# Fitting a nanobody to a penicillinase repressor

How does a binder grip a surface where oily side chains lie among charges and exposed backbone? It must cover the nonpolar patches without stranding polar groups that water would otherwise satisfy. That is the problem posed by the penicillinase repressor of Anaerobutyricum hallii, represented here by what may be a single domain. All structures and effects on binding are computed, and none has been tested experimentally.

Target: MTDSIIRLTKSEEKIMKMFWKQNGEPLTSSEVVEASPDRNWKASSVHLLLNSLLNKGVIEVRGFKRTAKNYARTFQPSLSKIESTYIILS

Starting nanobody: QVQLVESGGGLVQAGGSLRLSCAASGSISNINNLGWYRQAPGKERELVAAIIVAFDATYYADSVKGRFTISRDNAKNTVYLQMNSLKPEDTAVYYCAALSAETRRRYWGQGTQVTVSS

Predicted structure:
């Protein structure tokens, strides 16, 4: 069933396009910032934007990557959600 | 309304190539996602390759990366799947699919058989 519609903001669109340039590889929030040199959003907003994309279901937590003291979540596009959902870009 | 017609399937030796075509009738500007799926006997249908129009992106299943290439000709309303270095495990019915923005429904072609012999 494919009657779902998801609207993305311009910043959310930029992040999703960055993920697909990386062939959907899982990235930490820091890696998302590093992979987005041409971003139209502030680095300090990355967690807010990723949480928004998680709530919309277009990305998912895939695993964890070791940091100096802790582990950071890694995020990737949700292929099943994206292929079954009509996405509107702002 | 979108209609999809696949062509280009057939019997081919392992290591060979085939090019599948999927002709779409209707407004292609209302198509959100275009993809190729395959289903082998007794298996679930799986996504092989897709063009994700919203993000200007392509996707390939790990089993076909480097061997298959999806492309689109907007002037002809046609999607292609170039399949190189074919293996017996690629044997399946291949289906073209499109997600219509207008109806918010996914449309499927009738399928085309690809058989890869050793």
């Amino acid at each position: 069933m494919t009657d779902s519609i998801i609207r993305l903001t311009k910043s959310e669109e930029k992040i999703m396009k960055m993920f697909w340039k990386q062939n959907g590889e899982p990235l930490t929030s820091s890696e998302v910032v590093e992979a987005s040199p041409d971003r139209n959003w502030k680095a300090s907003s990355v967690h807010l934007l990723l949480n928004s994309l998680l709530n919309k279901g277009v990305i998912e937590v895939r695993g964890f990557k070791r940091t100096a003291k802790n582990y950071a979540r890694t995020f990737q596009p949700s292929l099943s959600k994206i292929e079954s959902t009509y996405i509107i870009l702002s | 309304q979108v209609q999809l017609v696949e062509s280009g399937g057939g019997l081919v030796q392992a290591g060979g190539s085939l090019r599948l075509s999927c002709a779409a009738s209707g407004s292609i500007s209302n198509i959100n996602n275009l993809g190729w799926y395959r289903q082998a006997p007794g298996k679930e249908r799986e996504l092989v390759a897709a063009i994700i129009v919203a993000f200007d992106a392509t996707y390939y299943a790990d089993s076909v990366k480097g061997r298959f290439t999806i492309s689109r000709d907007n002037a002809k309303n046609t999607v292609y799947l170039q399949m190189n270095s074919l293996k017996p495990e690629d044997t399946a019915v291949y289906y073209c699919a499109a997600l219509s923005a207008e109806t918010r429904r996914r449309y499927w072609g009738q399928g085309t058989q690809v058989t890869v012999s050793s």

Numbering runs sequentially along each chain, without an antibody scheme. Mutations are always in the binder, and each mutant is compared with the working design, the best so far.

## 1. N33D/A57D/R104Q

Q: What does N33D/A57D/R104Q do?

A: It is predicted to be deleterious, and the mutant cannot be placed reliably. In the working design, N33 in CDR1 hydrogen-bonds to the backbone of target I82 and E83, A57 in CDR2 touches target W20, and R104 in CDR3 meets target T2 and I5. Aspartate may suit neither the acidic neighbor nor the aromatic ring.

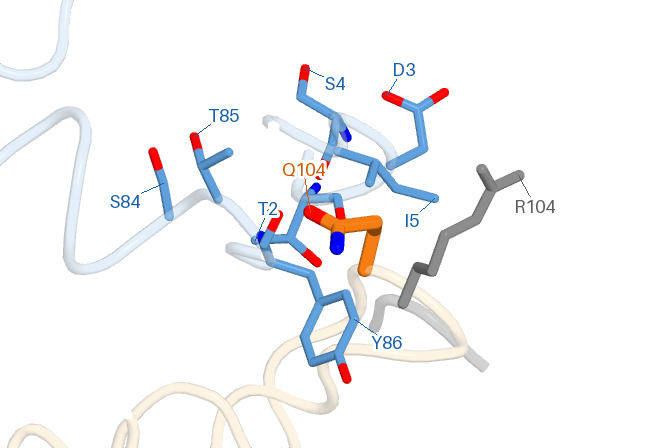
R104Q on the earlier pose near target T2, D3 and I5, with the old side chain gray, the new orange and target residues blue. Only one of the repeated predictions is pictured each time, with dashes for its possible hydrogen bonds; the text goes by what most predictions agree on, which may be fewer bonds.

## 2. R104M

Q: How does R104M fare alone?

A: Predicted binding is weaker, with no dependable pose. R104 rests against target I5 and hydrogen-bonds through its backbone to target T2. Methionine could in principle do both, so these contacts leave the loss unexplained.

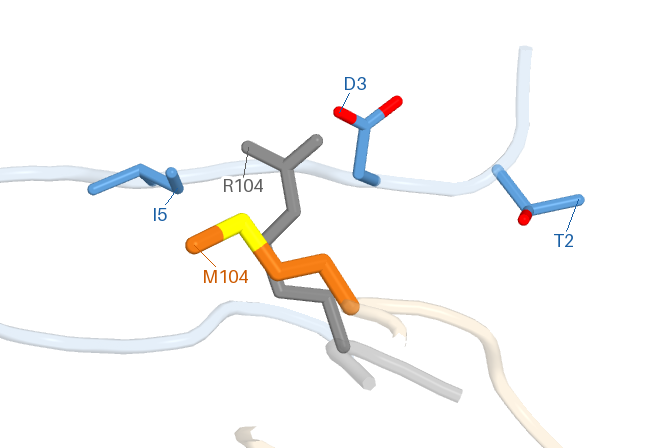
R104M beside target T2, D3 and I5.

## 3. R105K

Q: And R105K, next along CDR3?

A: It is predicted to be neutral. Arginine only grazes target T2, and lysine keeps the charge without a lasting contact. Elsewhere, binder N32 loses its hydrogen bond to target T85, and binder F55 leaves target I82, at no evident cost.

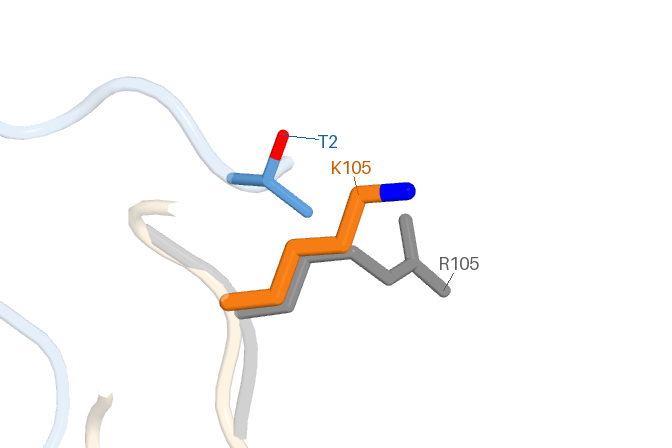
R105K near target T2.

## 4. I52G/A54W/R104F

Q: What follows from I52G/A54W/R104F?

A: The mutant scores below the working design, and its placement is uncertain. In CDR2, glycine removes the side chain touching target W20 and I82, while tryptophan adds bulk beside target L89. A cavity, crowding or the loss of R104 could each contribute.

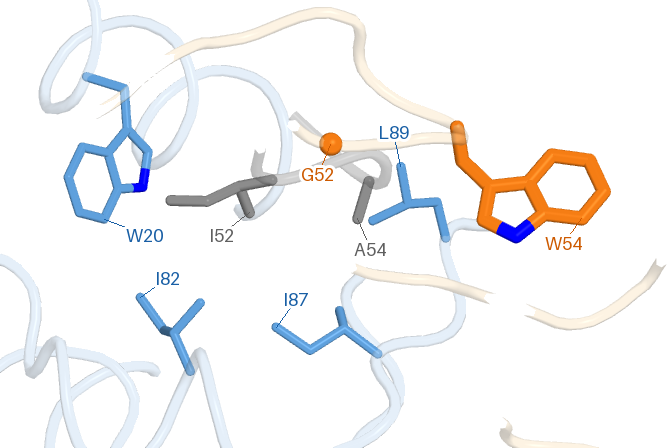
A54W and I52G on the earlier pose, with target W20, I82, I87 and L89.

## 5. A54V/Y59F/R105K

Q: Where does A54V/Y59F/R105K land?

A: It scores about level. V54 reaches target I87 as well as L89, while K105 finds no regular partner. In CDR2, F59 keeps tyrosine's contacts with target W20 and L79, suggesting that the ring does the work there.

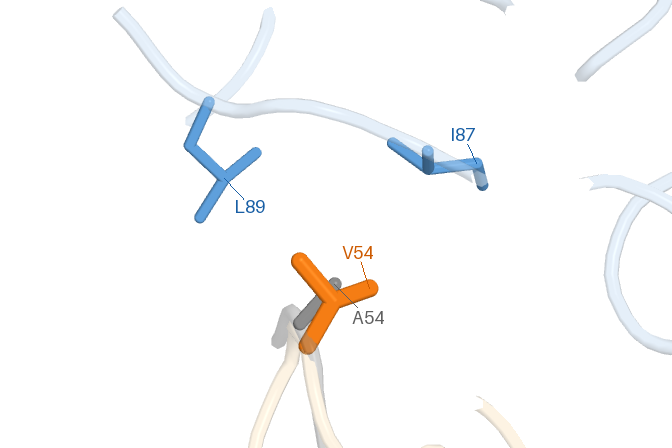
A54V beside target I87 and L89.

## 6. A101T

Q: What is the effect of A101T in CDR3?

A: Predicted binding is essentially unchanged. Threonine leans on target Y86 as alanine does, and its hydroxyl gains no hydrogen bond to the target. Binder N32 again loses its bond to target T85.

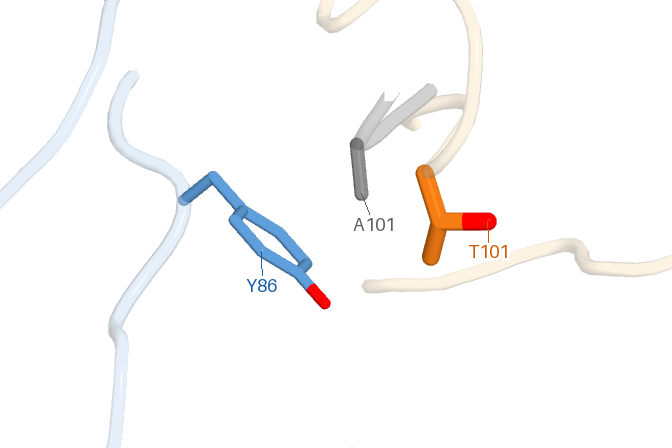
A101T against target Y86.

## 7. N32K/A57G/Y59W

Q: How does N32K/A57G/Y59W compare?

A: The combination is predicted to be neutral. K32 in CDR1 stays against target Y86 but gives up the bond to target T85, and G57 only brushes target W20. W59 still covers target W20 and L79, so another aromatic ring appears acceptable.

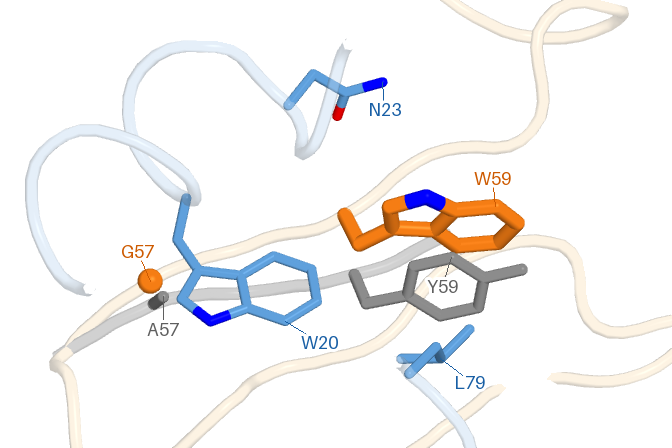
Y59W and A57G with target W20, N23 and L79.

## 8. N32S/N33Y

Q: What does N32S/N33Y do in CDR1?

A: It is predicted to be beneficial and becomes the working design. S32 still touches target Y86, and Y33 lies against target I82 and E83. The asparagines' hydrogen bonds to target backbone disappear, as does that of binder R106, while binder R104 gains contact with target D3. Burying surface under a ring may outweigh those bonds, though neither mutation is isolated.

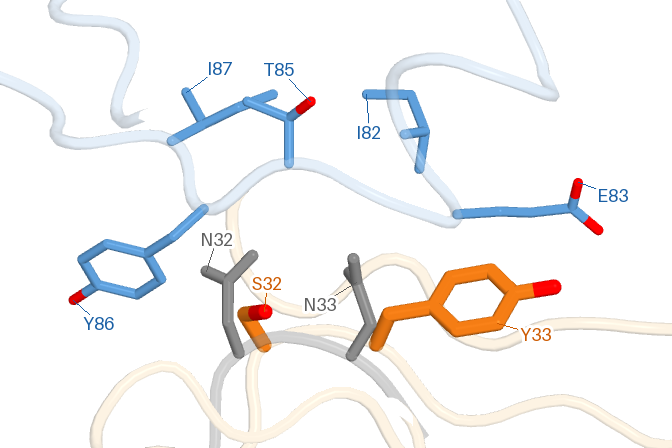
N33Y and N32S along target I82, E83, T85, Y86 and I87.

## 9. I52A/F55W/R104K

Q: What comes of I52A/F55W/R104K?

A: Predicted binding is much weaker, and no trustworthy pose emerges. F55 in CDR2 nestles among target L8, M16, K17, W20 and I87, where tryptophan may fit poorly. Alanine shortens the neighboring side chain at 52, and lysine replaces an arginine bonded to the backbone of target D3.

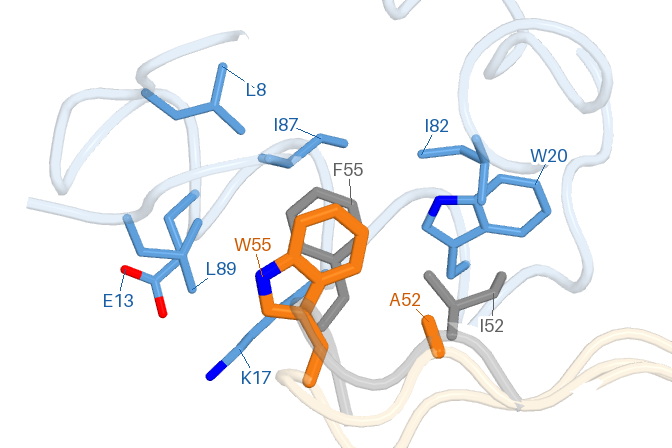
F55W and I52A on the earlier pose, with target L8, K17, W20, I82 and I87.

## 10. F55Y/A57L/R106N

Q: What about F55Y/A57L/R106N?

A: It scores far below the working design, with its position unresolved. Tyrosine may bury an unpaired hydroxyl in the largely nonpolar pocket, and leucine may crowd target W20. R106 in CDR3 only skims target E83 at this stage, making its replacement a less obvious cause.

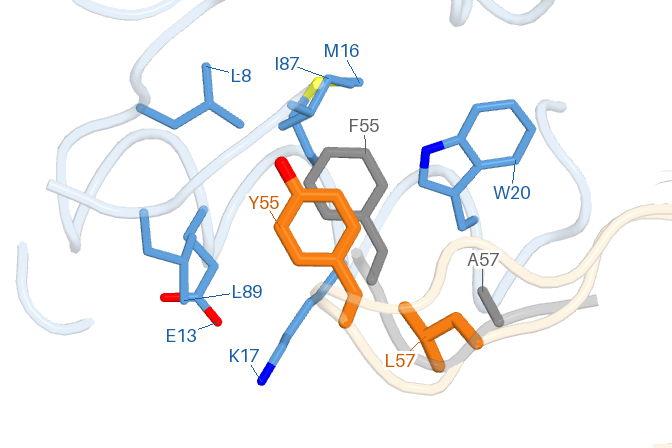
F55Y and A57L near target L8, M16, K17 and W20.

## 11. A54I/L99Y/R104M

Q: How does A54I/L99Y/R104M fare?

A: Predicted binding is stronger, and all three mutations carry forward. I54 turns glancing contacts into packing against target I82, I87 and L89. Y99 in CDR3 extends leucine's contact with target S84 and T85 to E83, and hydrogen-bonds to the backbone of target Y86. M104 trades target D3 for S4 and Y86, keeping I5.

R104M alone is predicted to be deleterious in the starting design, so its effect may depend on context, or the other mutations may cover its cost.

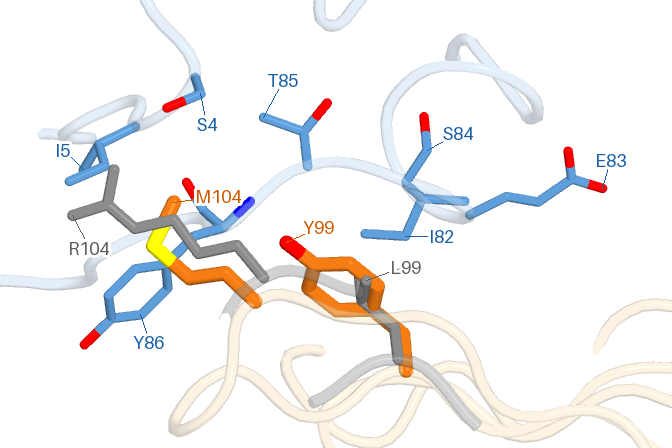
L99Y and R104M with target S4, I5 and E83 through Y86.

## 12. Y59F/Y99P

Q: What happens with Y59F/Y99P?

A: The pair is predicted to be deleterious. P99 touches target T85 and Y86 but loses E83, S84 and the hydrogen bond. F59 keeps target L79 while losing W20 and N23, and binder Y60 loses its backbone bond to target N23. Y59F appears in an earlier neutral mutant, which points tentatively to the proline.

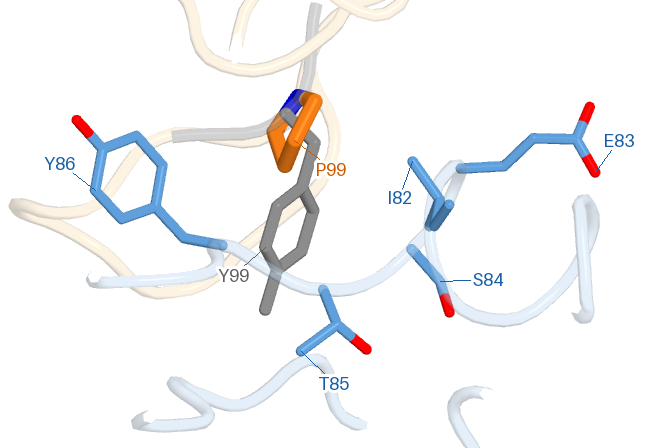
Y99P beside target I82 through Y86, with the old binder laid onto the new pose.

## 13. I52H/F55D

Q: What does I52H/F55D do in CDR2?

A: It scores far lower and cannot be positioned with confidence. Both original side chains lie against target W20 and I82. Placing a polar ring and a carboxylate there probably costs hydration while sacrificing nonpolar contact.

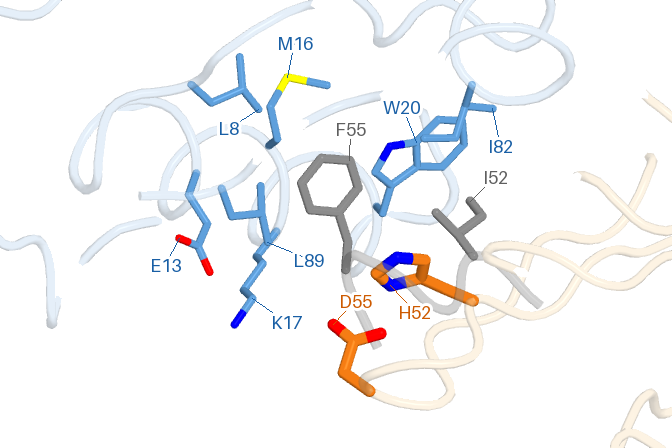
F55D and I52H on the earlier pose, with target L8, M16, K17, W20 and I82.

## 14. Y59Q

Q: What is the effect of Y59Q?

A: It is predicted to be strongly deleterious. Glutamine keeps target W20 but loses N23 and L79. Farther away, binder Y33 leaves target I82 and binder Y99 loses its hydrogen bond. Since phenylalanine and tryptophan both appear in neutral mutants, the missing ring is the likely reason.

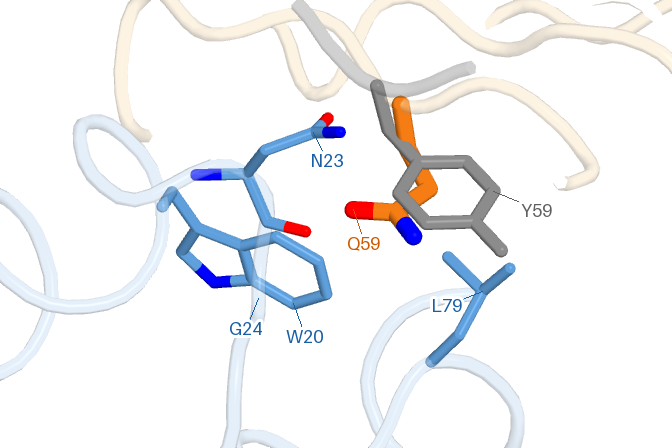
Y59Q among target W20, N23, G24 and L79.

## 15. F55N/Y59F

Q: How does F55N/Y59F compare?

A: Predicted binding is far weaker, without a credible pose. F59 keeps a ring, whereas N55 offers a small polar amide to the pocket around target L8, M16 and W20. That mismatch is the likelier cause, though it is not tested alone.

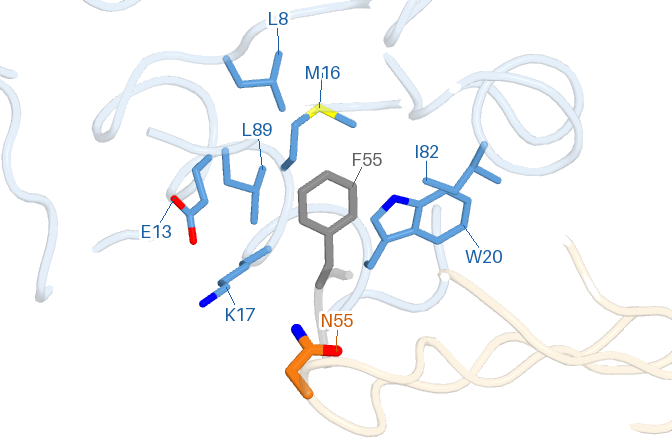
F55N on the earlier pose, with target L8, M16, K17, W20 and I82.

## 16. A101P

Q: What follows from A101P?

A: The mutant scores above the working design and replaces it. Proline touches target Y86 just as alanine does, so no new partner explains the gain. Its ring may stiffen CDR3 in a suitable shape or sit better against the tyrosine.

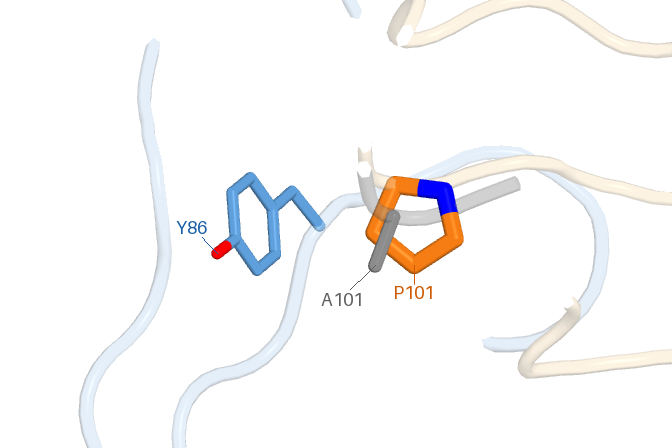
A101P against target Y86.

## 17. I52M/R106T

Q: Where does I52M/R106T land?

A: It scores far below the working design. M52 fails to hold target W20 and I82, and T106 loses the salt bridge that arginine now makes with target E83. The binder moves, disturbing its contacts at Y33, I54 and Y99. Either branched shape or positive charge could be what is missing.

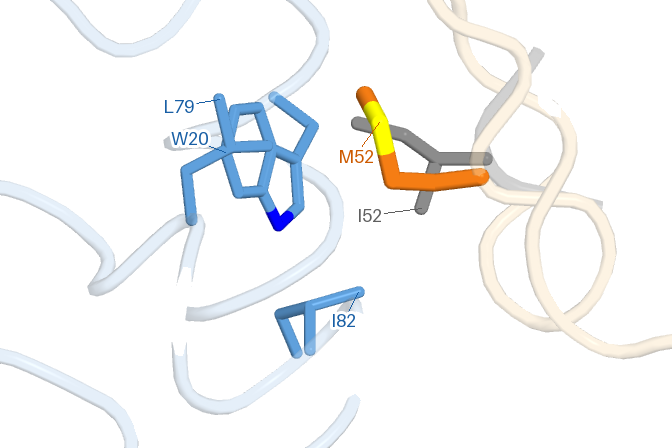
I52M near target W20, L79 and I82.

## 18. R105K

Q: What does R105K do in this setting?

A: It is predicted to be neutral, and the working design stands. Neither side chain engages the target consistently, so this charge-preserving swap has little to disturb.

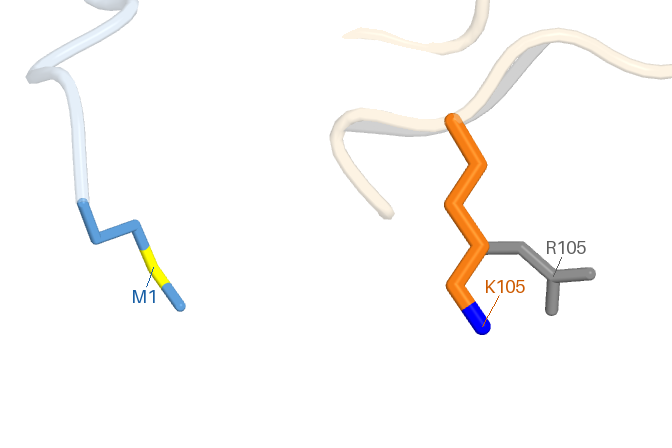
R105K near target M1.

## What the target asks of a binder

The best design carries N32S/N33Y/A54I/L99Y/A101P/R104M. It scores far above the start, with moderate confidence in the modeled interface.

Final nanobody: QVQLVESGGGLVQAGGSLRLSCAASGSISNISYLGWYRQAPGKERELVAAIIVIFDATYYADSVKGRFTISRDNAKNTVYLQMNSLKPEDTAVYYCAAYSPETMRRYWGQGTQVTVSS

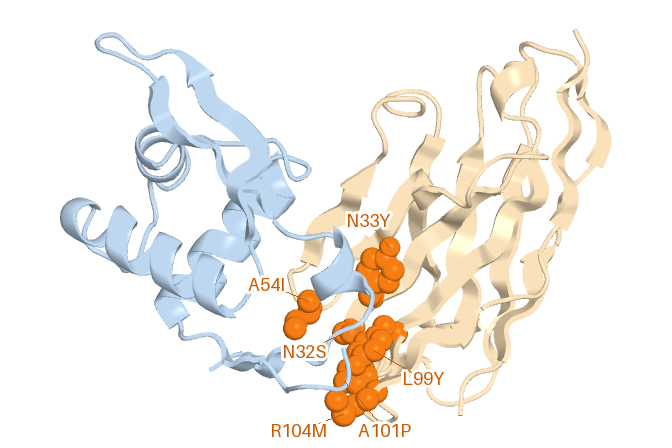
The final complex, with the target pale blue, the binder pale orange and side chains differing from the start as orange spheres.

The predictions favor a nonpolar CDR2: F55 in the pocket around target L8, M16 and W20, with isoleucines at 52 and 54 and a small residue at 57. Position 59 needs an aromatic ring over target W20 and L79.

Along target I82 through Y86, they favor binder Y33 and Y99, each introduced alongside other mutations, and P101, whose predicted benefit is isolated. M104 also touches target Y86, but its own value is uncertain. Polar partners complete the interface: binder Y37 and R106 meet target E83, and framework K65 pairs with target E25. Binder position 105 accepts arginine or lysine.

The predictions argue against a non-aromatic residue at 59 and, less directly, proline at 99. Above all, they discourage replacing binder I52 or F55: every mutant that does so scores lower, although each also carries other changes.